Nanobody recognition of a Sphingomonas DUF6916 domain

The target, a DUF6916 domain-containing protein from Sphingomonas, offers a site where loops and strands place nonpolar side chains among charged groups and exposed backbone. A binder must cover the nonpolar surface while replacing the hydrogen bonds that the polar groups would otherwise make with water. No experimental measurements enter this account: all structures and binding effects are computational predictions.

Target sequence: MTELLTSAMFTPHIGSAFSVRMHEYEDVLTLVEVGDLPHGLPSEAREPFTLLFKGASTSILFDQQILALEHPVLGVTEIMLTPCGRDSGGGCFHYEAVFN

Starting nanobody: QVKLEESGGGLVQAGGSLRLSCAASERSFVTYTTAWFRQAPGAEREFVAVINSNGDRIYYADSVKGRFTISRDNAKVTVYLQMNNLKREDTAVYFCAVATKEIKVIAEGTMDYWGQGTQVTVSS

Here is the predicted structure of the unmutated complex.
């Protein structure tokens, strides 16, 4: 099921909230960007893409891991999220997903 | 029980720099994840930076990213927080804390040992 996700599934939901929980720790991640990463291959293969989320919490950081993100329309999607480096323009606790 | 001692806080003008140290009483510290948190008066403790034991996972709060650098010197059993271009909003008590086990969430409640804190005050 992991390769069924596409950028088109997420683009309508930019600005919307995804819930995440790990044990008693929870946050709300706002989808702020969907980035298409064309690889130039001549095929019908899925284009690589990225998702950028902004967390609401200032006190909880999820380390790199697969997290279950719950969305009212998309349902539950398991996504590998990594806390972002300094090259993003967002606030603290941004997370990036990369789909190749 | 691990004892952690923060040092290097003080009063500094905006735009200035400070280097905080978190020194540990036991060498087992070199195997722990170390995080810095801070707390302004009347506010919740907030995450600042984290470094894992071998230094290959380092994360920063966005409010300090590009200005603060966390590092470790395992020979000296010490973790550092270099704070550059300080702003008034950086004024807080800074705490170092460690998790003695592998953790997937960095939060106040997942840290096992805490220092007593060191005050950083940034004047305009």
């Amino acid at each position: 099921m992991t390769e069924l996700l596409t950028s088109a599934m997420f683009t309508p939901h930019i600005g919307s909230a995804f819930s995440v929980r790990m044990h008693e720790y929870e946050d709300v991640l706002t989808l702020v960007e969907v980035g298409d990463l064309p690889h130039g291959l001549p095929s019908e293969a899925r284009e690589p893409f990225t998702l950028l989320f902004k967390g609401a919490s200032t006190s909880i950081l999820f380390d790199q891991q697969i997290l279950a993100l719950e969305h009212p329309v998309l349902g539950v999607t398991e996504i590998m999220l990594t806390p972002c480096g300094r090259d993003s323009g967002g606030g603290c606790f941004h997370y990036e997903a990369v789909f190749n | 029980q691990v004892k952690l001692e923060e040092s290097g806080g003080g009063l500094v003008q905006a735009g200035g720099s400070l280097r905080l140290s978190c020194a540990a009483s036991e060498r087992s510290f070199v195997t722990y994840t170390t995080a810095w948190f801070r707390q302004a008066p009347g506010a919740e403790r907030e995450f600042v930076a984290v470094i894992n034991s071998n230094g290959d996972r380092i994360y920063y709060a966005d409010s300090v990213k590009g200005r603060f650098t966390i590092s470790r010197d395992n020979a000296k059993v010490t973790v550092y927080l270099q704070m550059n271009n300080l702003k008034r909003e950086d004024t807080a008590v800074y705490f170092c804390a460690v998790a003695t086990k592998e953790i997937k969430v960095i939060a106040e409640g997942t840290m096992d040992y805490w220092g007593q804190g060191t005050q950083v005050t940034v004047s305009s």

Numbering runs sequentially along each chain and follows no antibody scheme. At the outset, the binder's CDR3 loop lies along target residues 60 to 65, CDR2 reaches target Leu61, Asp63 and Pro83, and framework residues add further contacts. Each mutant is made from the best design so far, called the working design.

1. Relative to the working design, Ala107Thr is predicted to leave the association essentially unchanged. In CDR3, the binder's alanine rests against target Tyr25 and Ile60. Threonine keeps both contacts and adds a hydrogen bond to the backbone of target Ser59, whose benefit may be offset by the cost of taking a hydroxyl out of water. The edit is set aside.

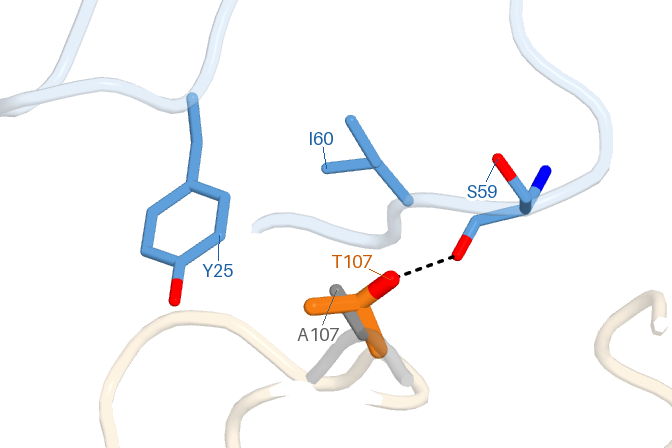
Ala107Thr beside target Tyr25, Ser59 and Ile60, with the old side chain gray, the new one orange and target residues blue, as in the other close-ups. Throughout, dashed lines are the polar contacts of just the one model drawn; only those that persist from model to model count as bonds in the text.

2. The Asn52Ser mutant is computed to bind about as well as the working design. Neither side chain at this CDR2 position makes a lasting contact with the target, so exchanging one small polar group for another presumably matters little. Asn52 stays.

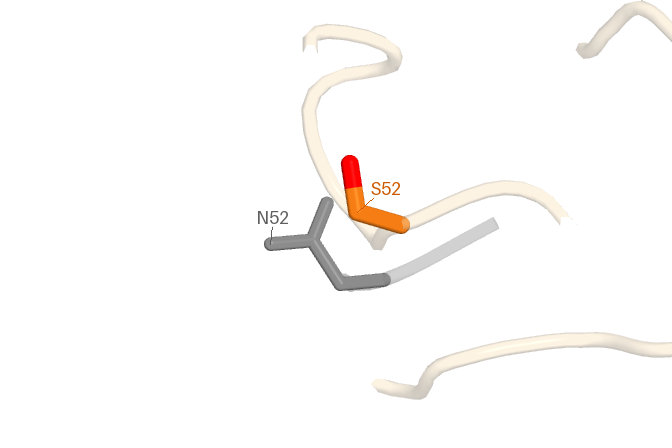
Asn52Ser, with no target residue near enough to draw.

3. With Ile103Leu, the working design is expected to be matched as a binder. Both isomers only graze target Asp63 from CDR3, and moving the side-chain branch apparently changes little in so marginal a contact. Ile103 stays.

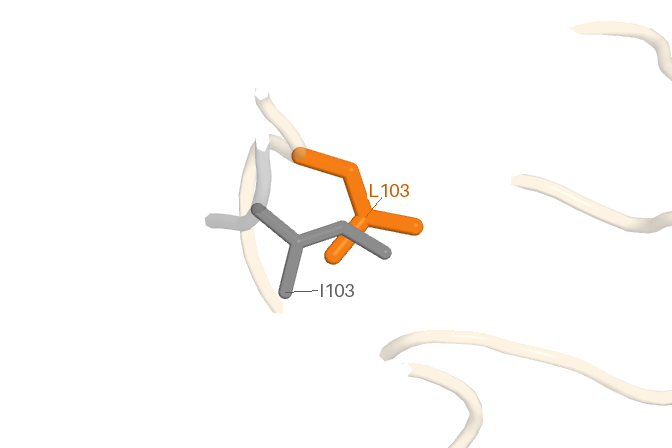
Ile103Leu, with no target residue within drawing range.

4. Tyr59Gly is predicted to weaken the association. The CDR2 tyrosine lies against target Leu61, Asp63 and Pro83 and hydrogen-bonds to Asp63, whereas glycine retains only a faint contact with Leu61. The pose shifts: the framework loses contacts with target Thr58, Gly85 and Cys92, while gaining one with Ser59 and a salt bridge to Lys54. The ring thus appears to help seat the whole nanobody, and it is retained.

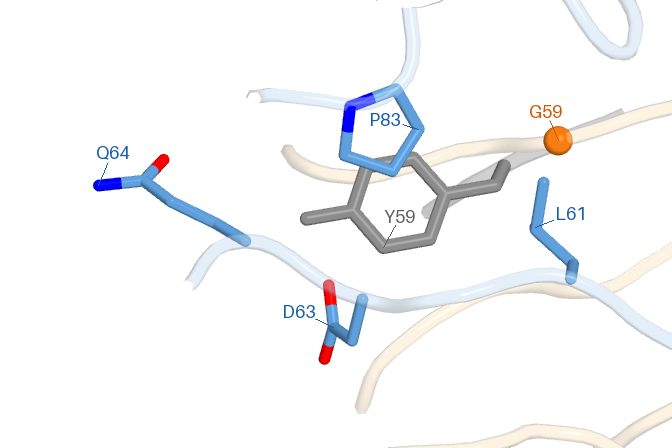
Tyr59Gly with target Leu61, Asp63, Gln64 and Pro83.

5. The Arg57Tyr mutant is predicted to bind less tightly than the working design. The CDR2 arginine forms a salt bridge with target Asp63. Tyrosine touches and hydrogen-bonds to that aspartate but cannot complement its charge, a probable cause of the decline. Binder Tyr59 also loses its bond to Asp63, and binder Asp62 its contact with target Cys92. Arg57 stays.

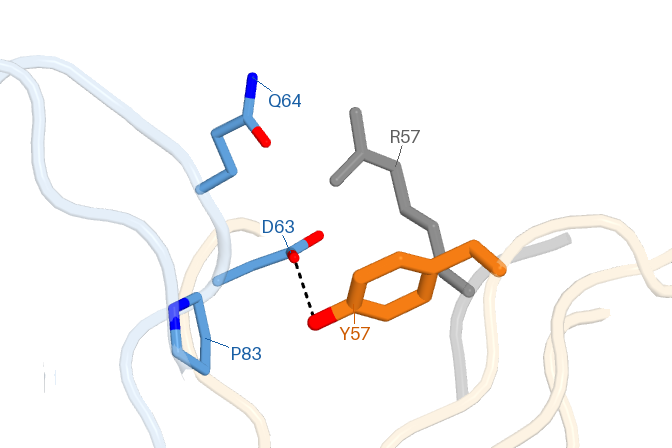
Arg57Tyr with target Asp63, Gln64 and Pro83.

6. Tyr59His is expected to yield a binder on a par with the working design. Histidine preserves the packing against target Leu61 and Pro83 and the hydrogen bond to Asp63, although it no longer packs against Asp63 and binder Lys104 parts from target Met22. A smaller ring with a polar group seems able to do the essential work of tyrosine. The edit is not adopted.

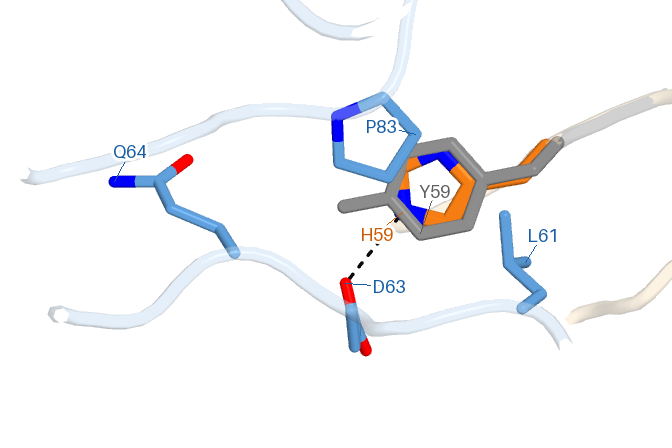
Tyr59His with target Leu61, Asp63, Gln64 and Pro83.

7. Gly109Ile weakens the predicted association. The CDR3 glycine scarcely reaches target Tyr25, while isoleucine settles against it. However, binder Ala107 loses its own contact with Tyr25, and binder Val105 loses target Met22. The branched side chain may crowd its neighbours or restrict a backbone shape that glycine allows. Gly109 stays.

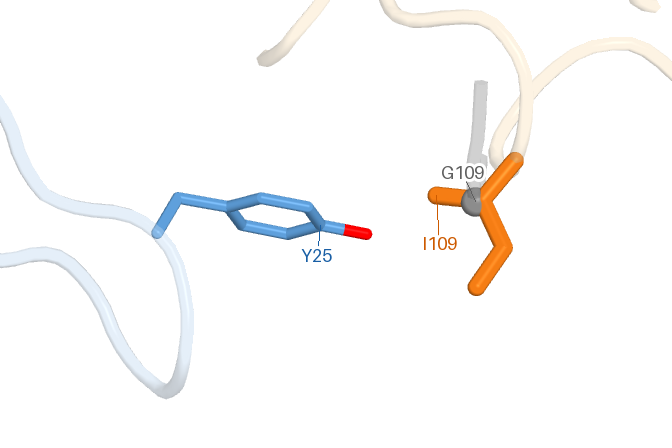
Gly109Ile with target Tyr25.

8. The Val50Trp mutant is predicted to bind more tightly than the working design. Direct contact does not explain this, since the CDR2 valine only brushes target Leu61 and tryptophan only brushes Asp63. Two hydrogen bonds to target backbone appear elsewhere, from binder Tyr59 to Gln64 and from binder Asp62 to Arg86. The large indole may act by adjusting how its neighbours meet the target. Trp50 enters the working design.

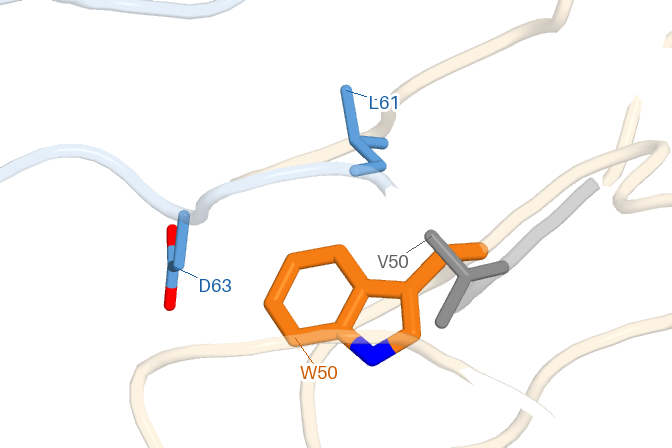
Val50Trp with target Leu61 and Asp63.

9. Ile103Leu, now alongside Trp50, is expected to match the working design. Neither isomer keeps a steady hold on the target in this background, which fits the earlier indifference to their exchange. Ile103 again stays.

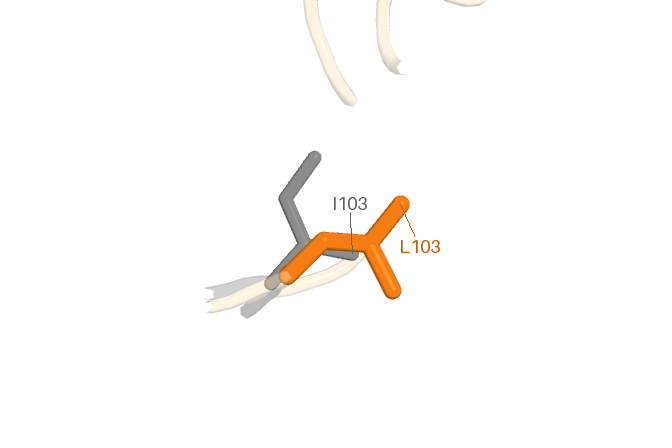
Ile103Leu in the Trp50 background, with no target residue near enough to draw.

10. Ala107Thr, also repeated alongside Trp50, is predicted to strengthen the association. Threonine again bonds to the backbone of target Ser59 and rests against Ile60, but this time gives up the alanine's contact with Tyr25. The contacts do not reveal why a previously neutral edit now helps, though Trp50 may position the loop to make better use of the hydroxyl. Thr107 is carried forward.

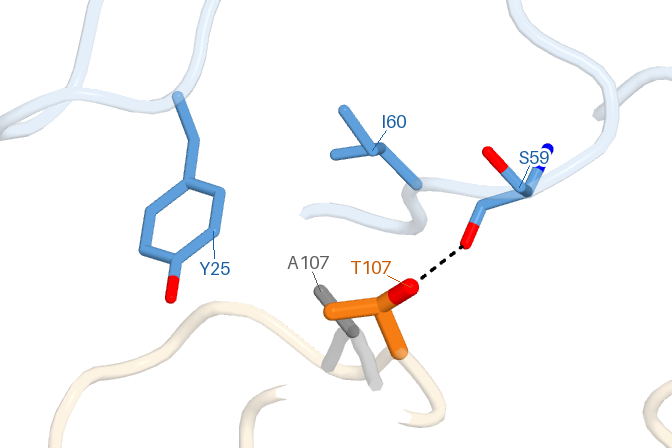
Ala107Thr in the Trp50 background, with target Tyr25, Ser59 and Ile60.

11. The Ile106Ser mutant is computed to bind far less tightly than the working design. Like isoleucine, serine at this CDR3 position touches target Leu61 and pairs with it backbone to backbone, but it offers little nonpolar surface to the leucine. Binder Trp50 gains a contact with Leu61, while Tyr59 loses its bond to target Gln64 and Lys104 its packing against target Asp63. Poorer hydrophobic cover probably unsettles the surrounding interface. Ile106 stays.

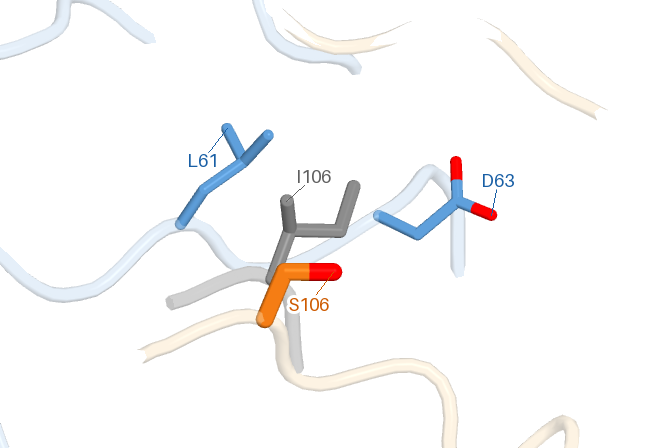
Ile106Ser with target Leu61 and Asp63.

12. Against Tyr59Asp, the working design is expected to remain by far the better binder. Tyrosine packs against target Leu61, Asp63 and Pro83 and bonds to Asp63 and the Gln64 backbone. The mutant has no reliable modelled pose, so its contacts cannot be read. Losing the ring and bringing a negative charge near Asp63 are both plausible causes. The edit is discarded.

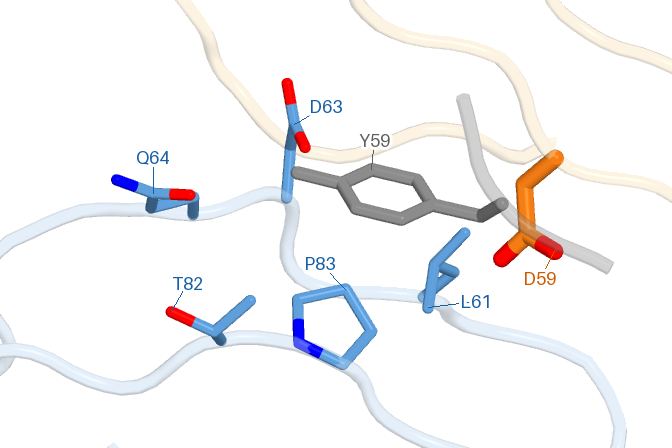
Tyr59Asp with target Leu61, Asp63, Gln64, Thr82 and Pro83.

13. Ile106Thr greatly weakens the predicted association. Isoleucine supplies packing and a backbone hydrogen bond to target Leu61, whereas the threonine mutant cannot be placed on the target with confidence. Threonine preserves branching at the beta carbon, so this result and that for serine suggest a need for nonpolar bulk, which branching alone does not meet. Ile106 is retained.

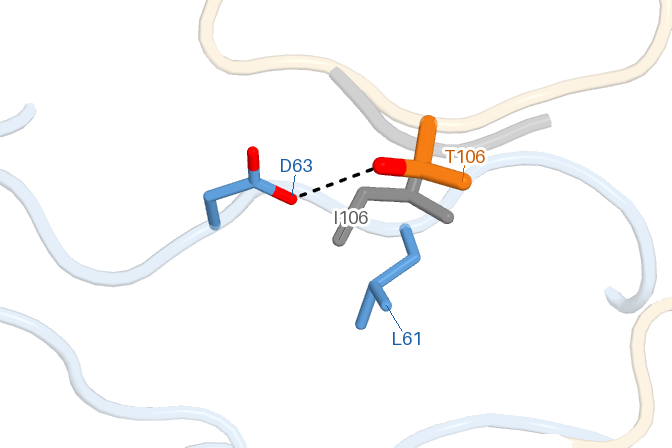
Ile106Thr with target Leu61 and Asp63.

14. The Val105Met mutant is predicted to bind much less tightly than the working design. The CDR3 valine fits against target Met22, Tyr25 and Phe62. Methionine keeps these partners and also reaches Ile60, while binder Lys104 loses its packing against target Asp63. The contacts hardly account for so large a decline, but a long, flexible chain may fit less snugly and support the extended backbone less well than valine. Val105 stays.

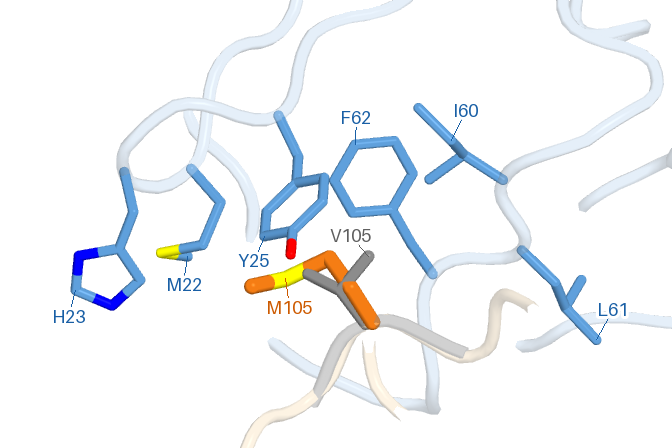
Val105Met with target Met22, His23, Tyr25, Ile60, Leu61 and Phe62.

15. With Thr107His, the working design is expected to be outperformed. Histidine gives up the threonine's hydrogen bond to target Ser59 and instead packs against Tyr25, Ser59 and Ile60, while binder Lys104 ceases to pack against target Asp63. The broad imidazole ring probably covers this partly aromatic, partly polar patch well enough to outweigh the lost bond. His107 is carried forward.

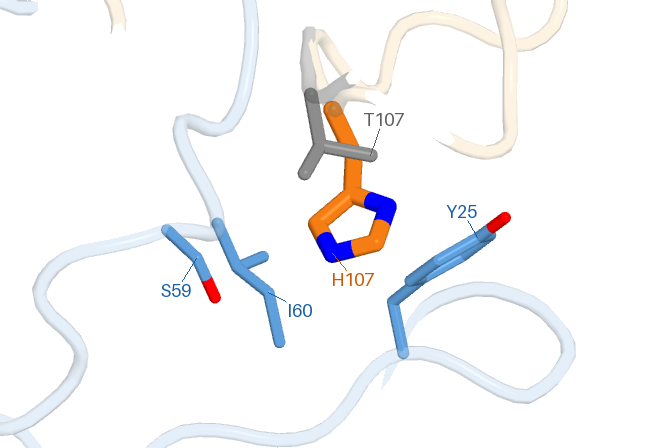
Thr107His with target Tyr25, Ser59 and Ile60.

16. Tyr59Ser is predicted to weaken the association severely. Serine makes only glancing contact with target Leu61 and Pro83, and neither of the tyrosine's hydrogen bonds, to Asp63 and Gln64, survives. Taken with glycine, aspartate and histidine, this suggests that the position needs a ring that both covers the nonpolar surface and carries a polar group out to Asp63. Tyr59 stays.

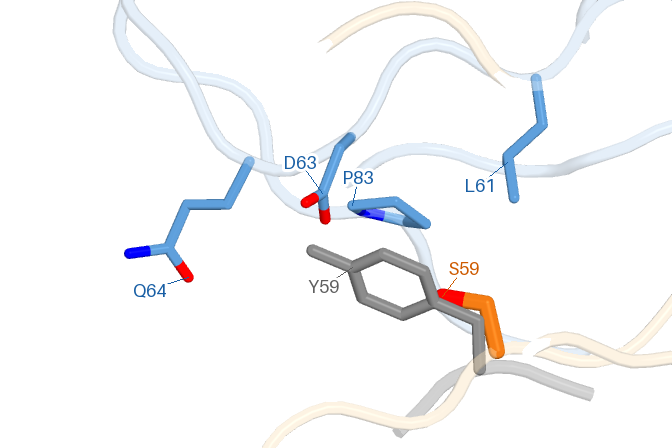
Tyr59Ser with target Leu61, Asp63, Gln64 and Pro83.

17. The Lys104Tyr mutant is computed to bind less tightly than the working design. Both residues make backbone hydrogen bonds from CDR3 to target Asp63 and Gln65, but side-chain packing moves from Gln65 with lysine to Asp63 with tyrosine. A bulky ring beside that carboxylate may hinder its hydration or its pairing with other binder groups. The edit is discarded.

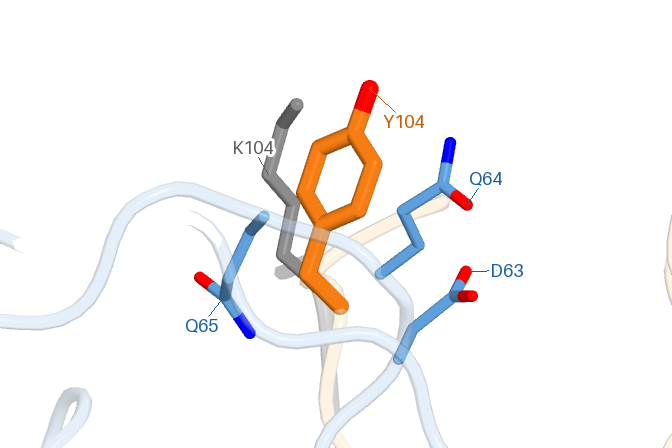
Lys104Tyr with target Asp63, Gln64 and Gln65.

18. Lys104Gly is expected to equal the working design as a binder. Glycine loses the packing against target Gln65 but keeps the backbone bonds to Asp63 and Gln65, and binder Ile103 gains a backbone bond to target His23. The position therefore seems to act mainly through its main chain, and the tyrosine result more probably reflects added bulk than lost charge. Lys104 stays.

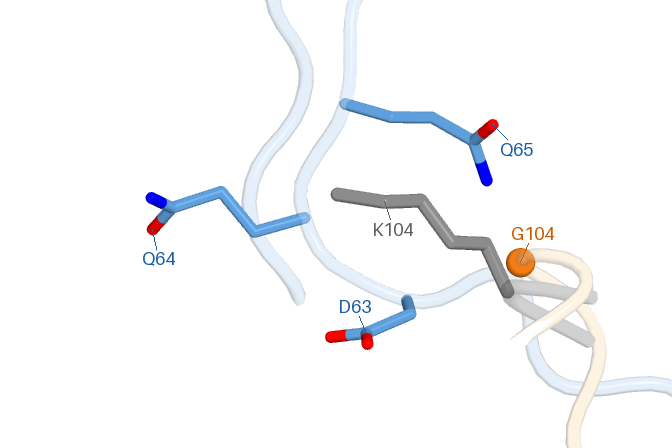
Lys104Gly with target Asp63, Gln64 and Gln65.

The best design overall is the working design that emerges from mutant 15, differing from the start by Val50Trp and Ala107His. It is predicted to bind far better than the starting nanobody, and its interface is modelled with confidence.

Final nanobody: QVKLEESGGGLVQAGGSLRLSCAASERSFVTYTTAWFRQAPGAEREFVAWINSNGDRIYYADSVKGRFTISRDNAKVTVYLQMNNLKREDTAVYFCAVATKEIKVIHEGTMDYWGQGTQVTVSS

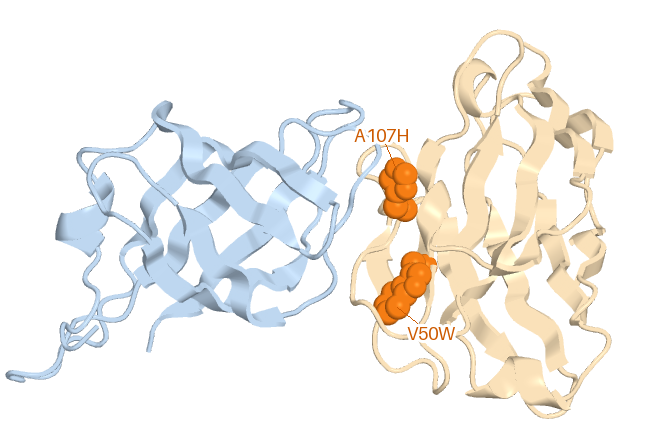
The whole final complex, with the target pale blue, the binder pale orange and the side chains that differ from the start as orange spheres.

The predictions favor a binder whose CDR3 residues 104 and 106 pair through their backbones with target Asp63 and Leu61. Along this stretch they favor compact valine at 105 against target Met22, Tyr25 and Phe62, nonpolar isoleucine at 106 against Leu61, and histidine at 107 over Tyr25, Ser59 and Ile60. In CDR2 they favor a positive charge at 57 for target Asp63, a hydrogen-bonding ring at 59 across Leu61 and Pro83, and tryptophan at 50, apparently as indirect support. Binder positions 52 and 103 tolerate the conservative edits tried, and 104 tolerates glycine.

The same predictions argue against small or acidic residues at binder position 59, a neutral ring in place of Arg57, small polar residues at 106, and the added bulk of tyrosine at 104, methionine at 105 or isoleucine at 109. On this target, an extra contact is no guarantee of tighter predicted binding.